# Interface mutations in a minibinder against a Flavobacteriaceae HMA domain-containing protein

Target, an HMA domain-containing protein from Flavobacteriaceae (possibly a single domain of it): MKAIAQLDHLKSDEDKRIITRNLSRILNVRILDIDLENQIIFFLYANPLTFQQVKQELWRIGYPIKFCKYPTAQNPYVHHHVTDNYEVA

Starting minibinder, 74 residues: SNADDPLEAQFRGMSPYVVAFFLFKWIEEAKSPGQRRRRKALVRRMRDKYRKSMPELAEWLEDVLEQVDAIDAQ

Predicted complex (target, then binder):
């Protein structure tokens, strides 16, 4: 599964290194790219629980998701805002 | 040039996945169903325009439209 997320506070190569280091500890996640100019991350994840682990870790280390594009699904879990109004399975 | 030229100019030099992200966000930021429909229509024209010359971009734009349609079907 592919996700593209816009992150708060993603401004420098140091932020990129922090994110890369911390997300590498999550099983079944692969970072494909981090675009500093646009403050977005492109990553693969195995299942919705793994996505929640990535979301929680990004929040914990200070780079919360502002907006996210998921791949198409019959029961899509769209993360439109950072707020807890979205249910993600 | 056409109605989407200023938008296309903003995306010059961007990776296709980045373009897809911003066009998806742009559709989702629509303030009305009419604006949403017009934004979807523009993305369809871009997909069709680039289908031959930039097939990876066209595939990403198709992915945007499929996701938006799935959301609209909820």

The site lay mainly on the target's strands, where hydrophobic I4, I40, F42 and F67 sat among polar and charged residues, including K2, Q6, D33 and K69. The binder covered it with helix 1 (Y17, V18, F21, F22, F24, K25 and E28) and helix 3 (W60, D63 and Q67).

All structures and effects on binding described here came from computation, not experiment. Each mutant was built on the current lead, initially the starting design, and compared with it. All mutations were in the binder.

## Helix 1 against the target's strands

The first mutant, V18->E, amounted to a large predicted downgrade in binding. V18, in helix 1, had rested against target I40, whereas the mutant could not be placed reliably on the target. Glutamate probably fitted poorly because it put a charge against a hydrophobic side chain, near the like charge of target D35.

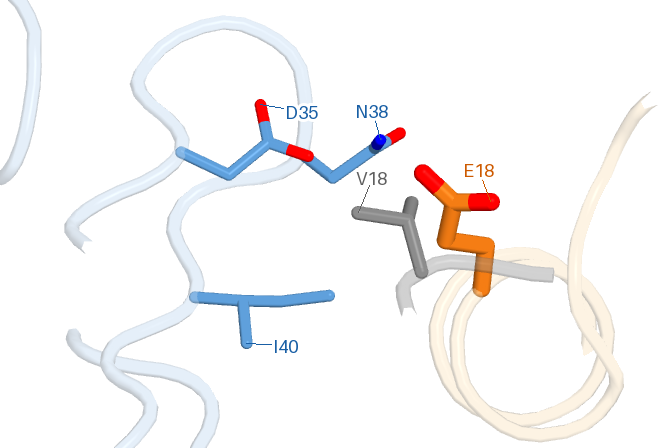
V18->E beside target D35, N38 and I40, with the old side chain in gray, the new one in orange and target residues in blue. Throughout, dashed lines are the polar contacts of just the one model drawn; the text follows the consensus of the predictions, so the two can differ.

With Y17->F and F21->Y together, the modelled complex weakened greatly, and no dependable binding arrangement emerged. Y17 had lain against target I4, D33 and F42 and hydrogen-bonded to D33, while F21 had touched target I4, Q6, I40 and F67. The pair removed a bonding hydroxyl from one ring and added a hydroxyl to another in largely nonpolar surroundings. Either could have been costly.

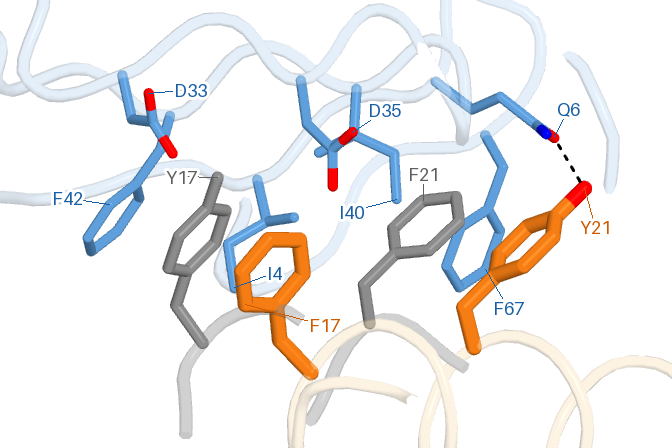
Y17->F and F21->Y with target I4, Q6, D33, I40, F42 and F67.

For the mutant combining Y17->M and F22->H, predicted affinity was far lower than for the current lead, and its position on the target was uncertain. Methionine offered neither the ring of Y17 nor its hydrogen bond to target D33. Histidine put a smaller, more polar ring where F22 had met target N38. The two effects could not be separated.

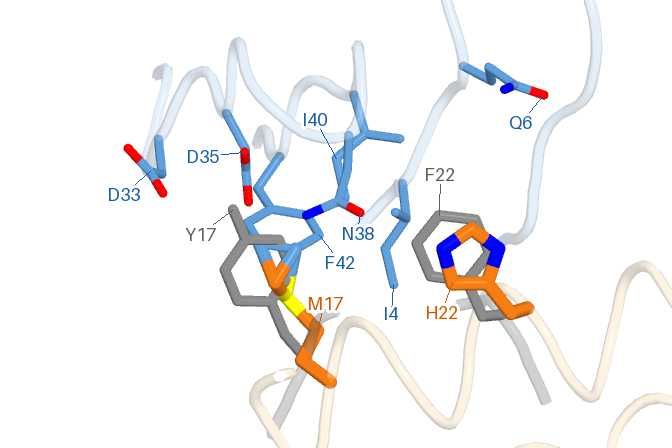
Y17->M and F22->H with target I4, D33, N38, I40 and F42.

The calculation for F22->A alone gave much weaker binding and no trustworthy model of the complex. Although F22 had touched only target N38, cutting it back to a methyl group was enough to undo the prediction. The ring may have covered the edge of the site or supported neighbouring binder side chains.

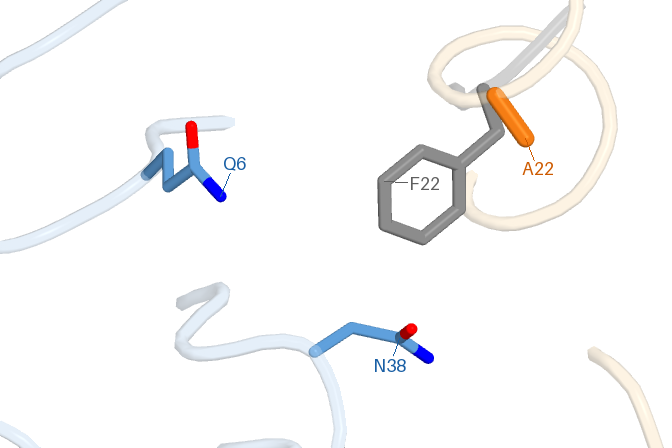
F22->A near target Q6 and N38.

The pair L7->S and V18->L represented a predicted upgrade in binding. Position 7, in a binder loop, had no lasting contact with the target as either residue. L18 kept the contact with target I40 and also reached D35, and binder K25 gained a hydrogen bond to target Q6. The longer hydrophobic side chain plausibly filled the site better, although neither mutation was tested alone. This mutant became the current lead, carrying both forward.

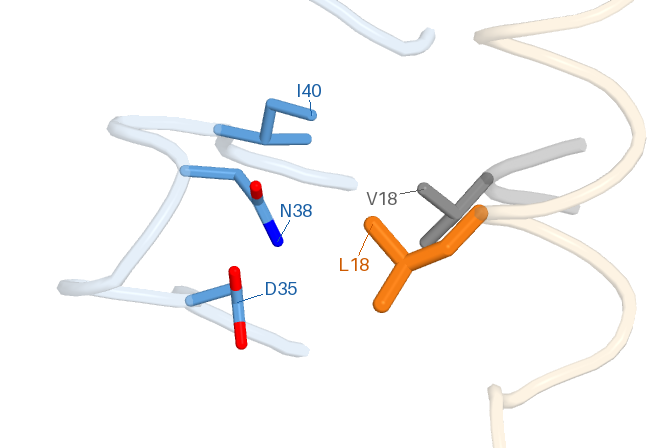
V18->L beside target D35, N38 and I40.

## Helix 2, outside the contact surface

With K49->R, the modelled complex held about as well as before. Neither lysine nor arginine at this helix 2 position engaged the target consistently, and the exchange preserved the positive charge, so there was little reason for the interface to respond. The current lead kept K49.

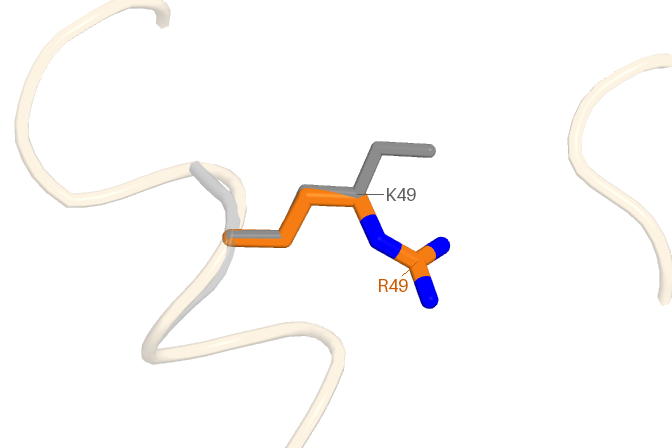
K49->R, with the earlier binder laid onto the new pose and no target residue close enough to be drawn.

## Helices 1 and 3 across the site

The mutant carrying L18->Y and Q67->I had far lower predicted affinity than the current lead and could not be positioned with confidence. Tyrosine may have been too bulky for the space that L18 occupied against target D35 and I40. In helix 3, binder Q67 had lain against target K69 and Y70, hydrogen-bonding to K69 and to the backbone of Y70. An isoleucine side chain could make neither bond.

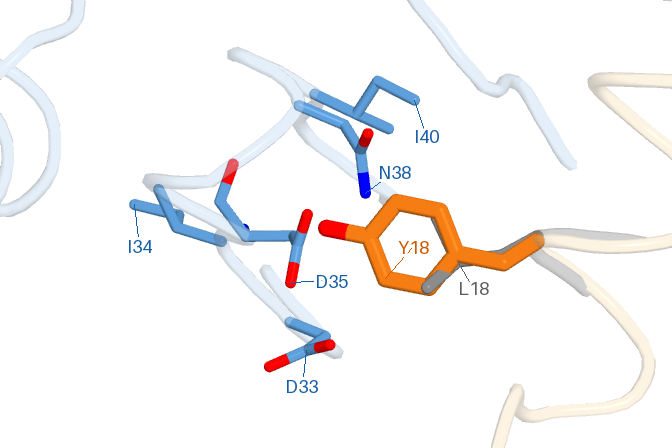
L18->Y near target D33, D35, N38 and I40, with the mutant laid onto the earlier design's pose.

Computed on its own, Q67->I also gave much weaker binding, again without a reliable arrangement. This suggested that position 67 needed a polar partner for target K69, though the β-branched isoleucine might also have strained the helix. Because this mutation sufficed to produce a large loss, the preceding mutant said little about tyrosine at position 18.

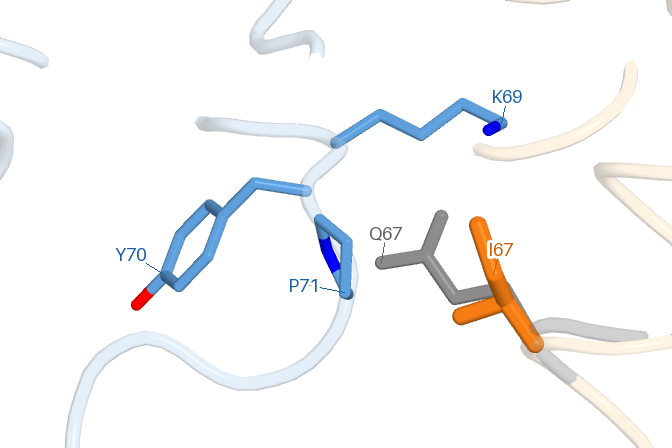
Q67->I near target K69, Y70 and P71, with the mutant laid onto the earlier design's pose.

Together, K25->I and Q67->L were a severe downgrade in predicted binding, leaving the placement of the binder unresolved. K25, in helix 1, had touched target F67 and hydrogen-bonded to Q6. Both mutations replaced hydrogen-bonding side chains with hydrocarbon. Leucine is comfortable in helices, so the result was consistent with a need for polarity at position 67, but K25->I could also have been responsible.

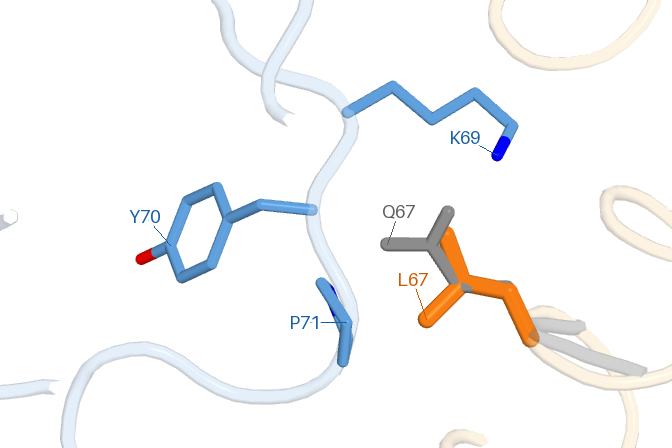
Q67->L near target K69, Y70 and P71, with the mutant laid onto the earlier design's pose.

Owing to L18->N, the predicted complex weakened sharply, and no credible binding mode remained. Asparagine is close to leucine in shape but ends in a polar amide, a poor match for target I40, and it is less favorable in a helix. Taken with V18->E, this implied that position 18 needed hydrophobic character, and that merely avoiding a negative charge was not enough.

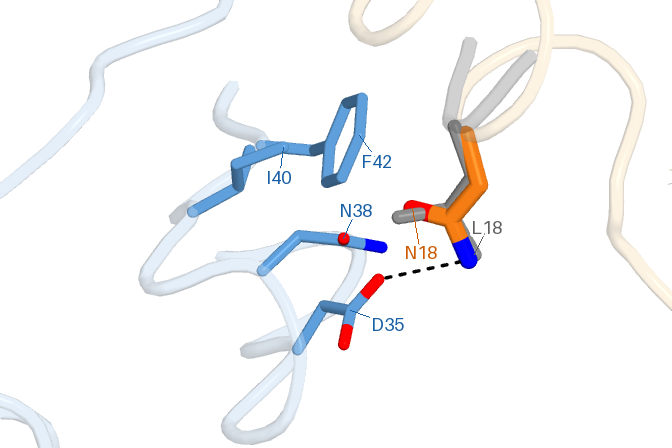
L18->N beside target D35, N38, I40 and F42.

For K25->E combined with E56->I, predicted affinity fell far below that of the current lead. Here the binder shifted on the target. E25 touched target K69, giving up the lysine's contacts with Q6 and F67. Position 56 in helix 3, previously without a persistent contact, now met target K2, L32 and F42.

In the shifted complex, binder Y17 gained target D35 and I40, and F21 gained C68. However, L18 lost target D35, and F21 lost Q6 and I40. The charge reversal or the new hydrophobic side chain may have drawn the binder out of register, and the added contacts apparently did not compensate.

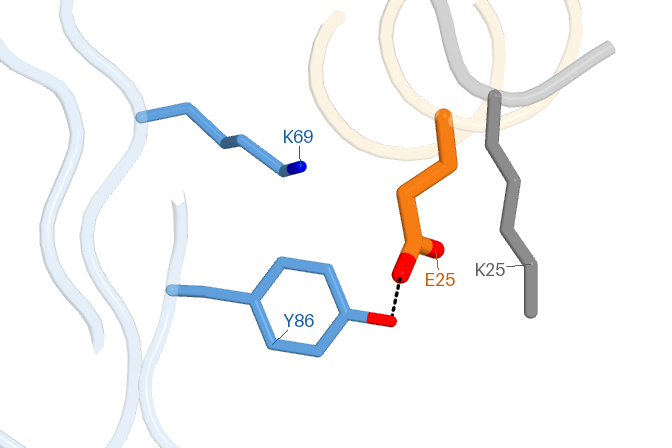
K25->E with target K69 and Y86, the earlier binder having been laid onto the new pose.

Modelling F21->A gave far weaker binding, with no well-defined placement on the target. The ring of F21 had spanned target I4, Q6, I40 and F67 in the middle of the site. Alanine could not bridge these residues and would probably have left a cavity in the hydrophobic center of the interface.

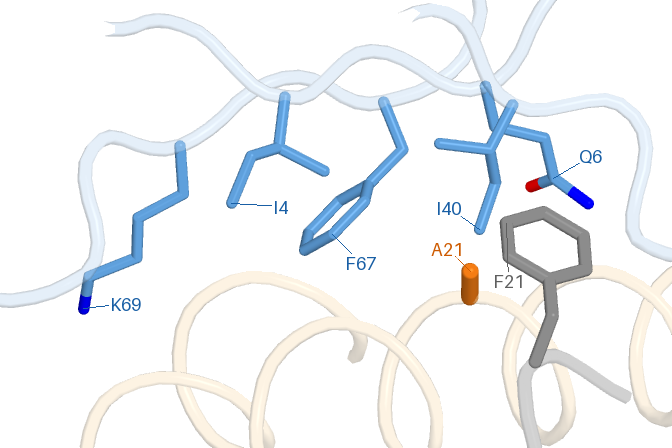
F21->A among target I4, Q6, I40, F67 and K69.

Q67->D counted as an upgrade in predicted binding. Aspartate formed a salt bridge with target K69, replacing the glutamine's hydrogen bonds and its contact with Y70. The hydrogen bond from binder K25 to target Q6 also disappeared, so neither it nor the bond to the Y70 backbone was indispensable. A charged partner for K69 seemed to outweigh these losses, in keeping with the poor results of the mutants carrying isoleucine or leucine here. D67 was carried forward in the new current lead.

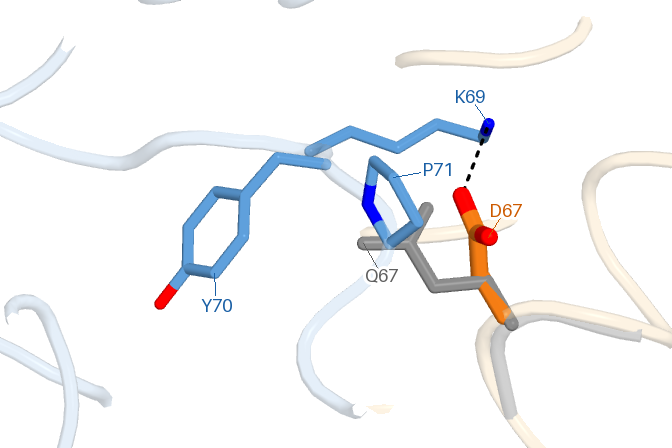
Q67->D near target K69, Y70 and P71, with the earlier binder laid onto the new pose.

After L18->I, the modelled complex was about as strong as before. Isoleucine kept the contact with target D35 but no longer touched I40. Position 18 thus appeared to tolerate different branching in a hydrophobic side chain of the same size, even without direct contact with I40. The current lead retained L18.

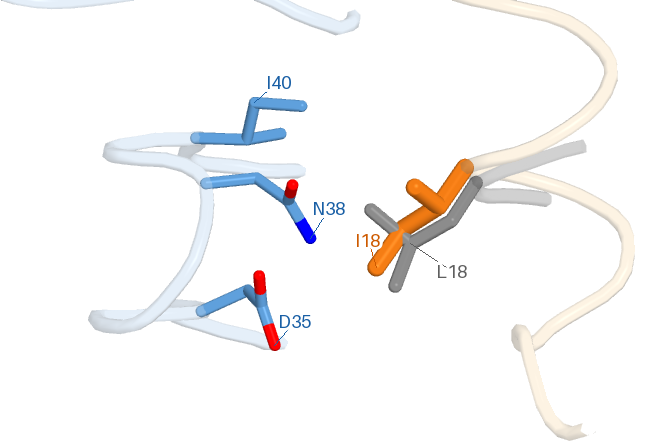
L18->I beside target D35, N38 and I40.

## The loop before helix 3

The M54->Q mutant had higher predicted affinity than the current lead. Neither residue at this loop position made sustained contact with the target, so the contacts did not explain the gain. A polar side chain may simply have suited the loop better. The mutant became the current lead.

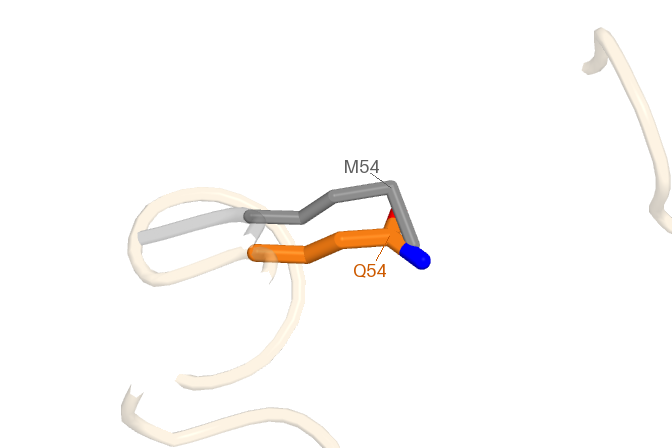
M54->Q, with no target residue close enough to be drawn.

## The aromatic residues of helix 1

Computed for F22->V with F24->H, binding was much weaker, and the binder had no reliable position. In the current lead, F22 had contacted target N38 and I40, and F24 had lain against target F67 and K69. Valine removed one ring, echoing F22->A, while histidine made the other smaller and more polar. The contribution of F24->H was not isolated.

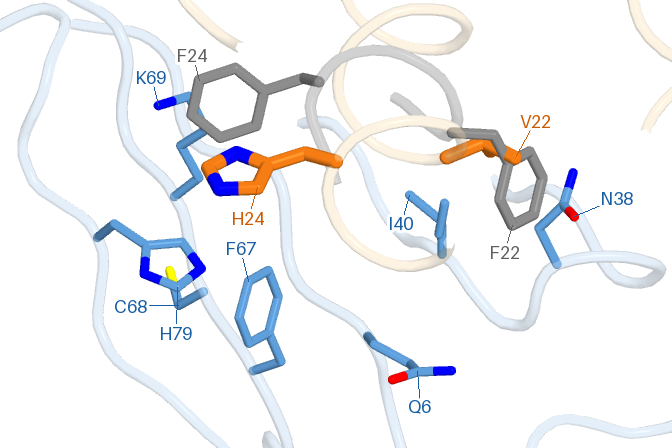
F22->V and F24->H with target N38, I40, F67, C68 and K69.

Y17->F alone proved a major downgrade in predicted binding, yielding no convincing complex. Phenylalanine retained the ring that had met target I4 and F42 but lacked the hydroxyl that bonded to D33. That bond was therefore probably a key anchor. Its loss could also have accounted for the earlier double mutants containing Y17->F or Y17->M, leaving the separate effects of F21->Y and F22->H unknown.

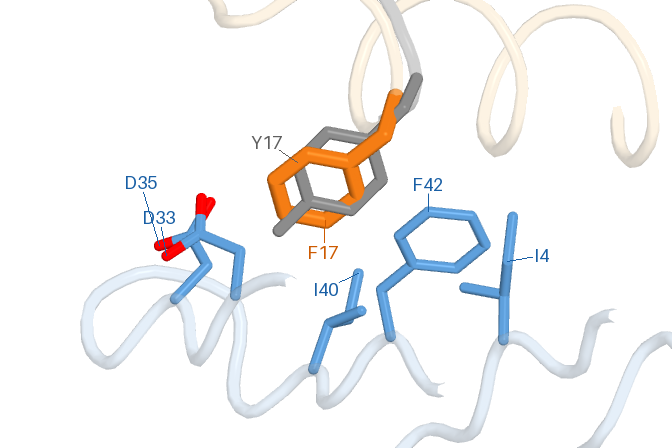
Y17->F with target I4, D33, D35, I40 and F42.

## The resulting interface

The best design overall carried L7->S, V18->L, M54->Q and Q67->D. It was predicted to bind far better than the starting design, and its interface was modelled with confidence.

Final sequence: SNADDPSEAQFRGMSPYLVAFFLFKWIEEAKSPGQRRRRKALVRRMRDKYRKSQPELAEWLEDVLEDVDAIDAQ

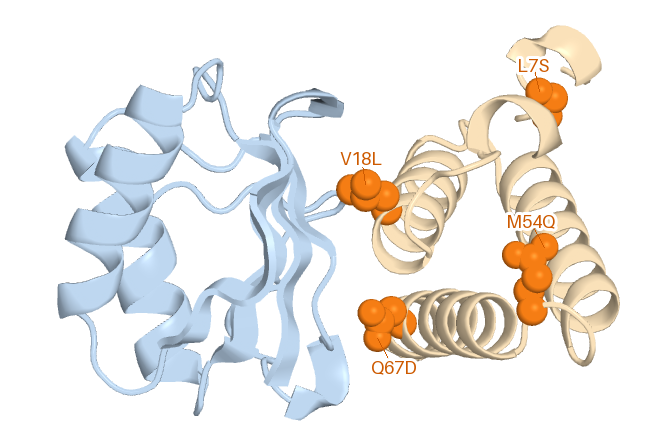
The whole final complex, with the target in pale blue, the binder in pale orange and side chains that differ from the start as orange spheres.

The predictions favored a hydrophobic, largely aromatic face on helix 1. Binder position 17 called for tyrosine, with its ring against target I4 and F42 and its hydroxyl bonded to D33. Position 18 suited leucine or isoleucine beside target D35 and I40. Phenylalanine was favored at 21, spanning target I4, A5, Q6, I40 and F67, and at 22, covering target N38 and I40. Binder F24, K25 and E28 around target F67, and W60 against target K2, I4 and F42, completed this surface, although none was mutated alone.

On helix 3, the predictions favored negative charge facing the target's lysines. Binder D67 formed a salt bridge with K69, and D63 paired with both K2 and K69. Binder V64 and I71 added contacts with target K69 and T72, respectively. Away from the interface, glutamine was preferred to methionine at position 54, for unclear reasons.

The models argued against removing the Y17 hydroxyl, placing polar or acidic residues at 18, reducing F21 or F22 to a small side chain, combining K25->E with E56->I, or presenting an aliphatic residue to target K69 from position 67.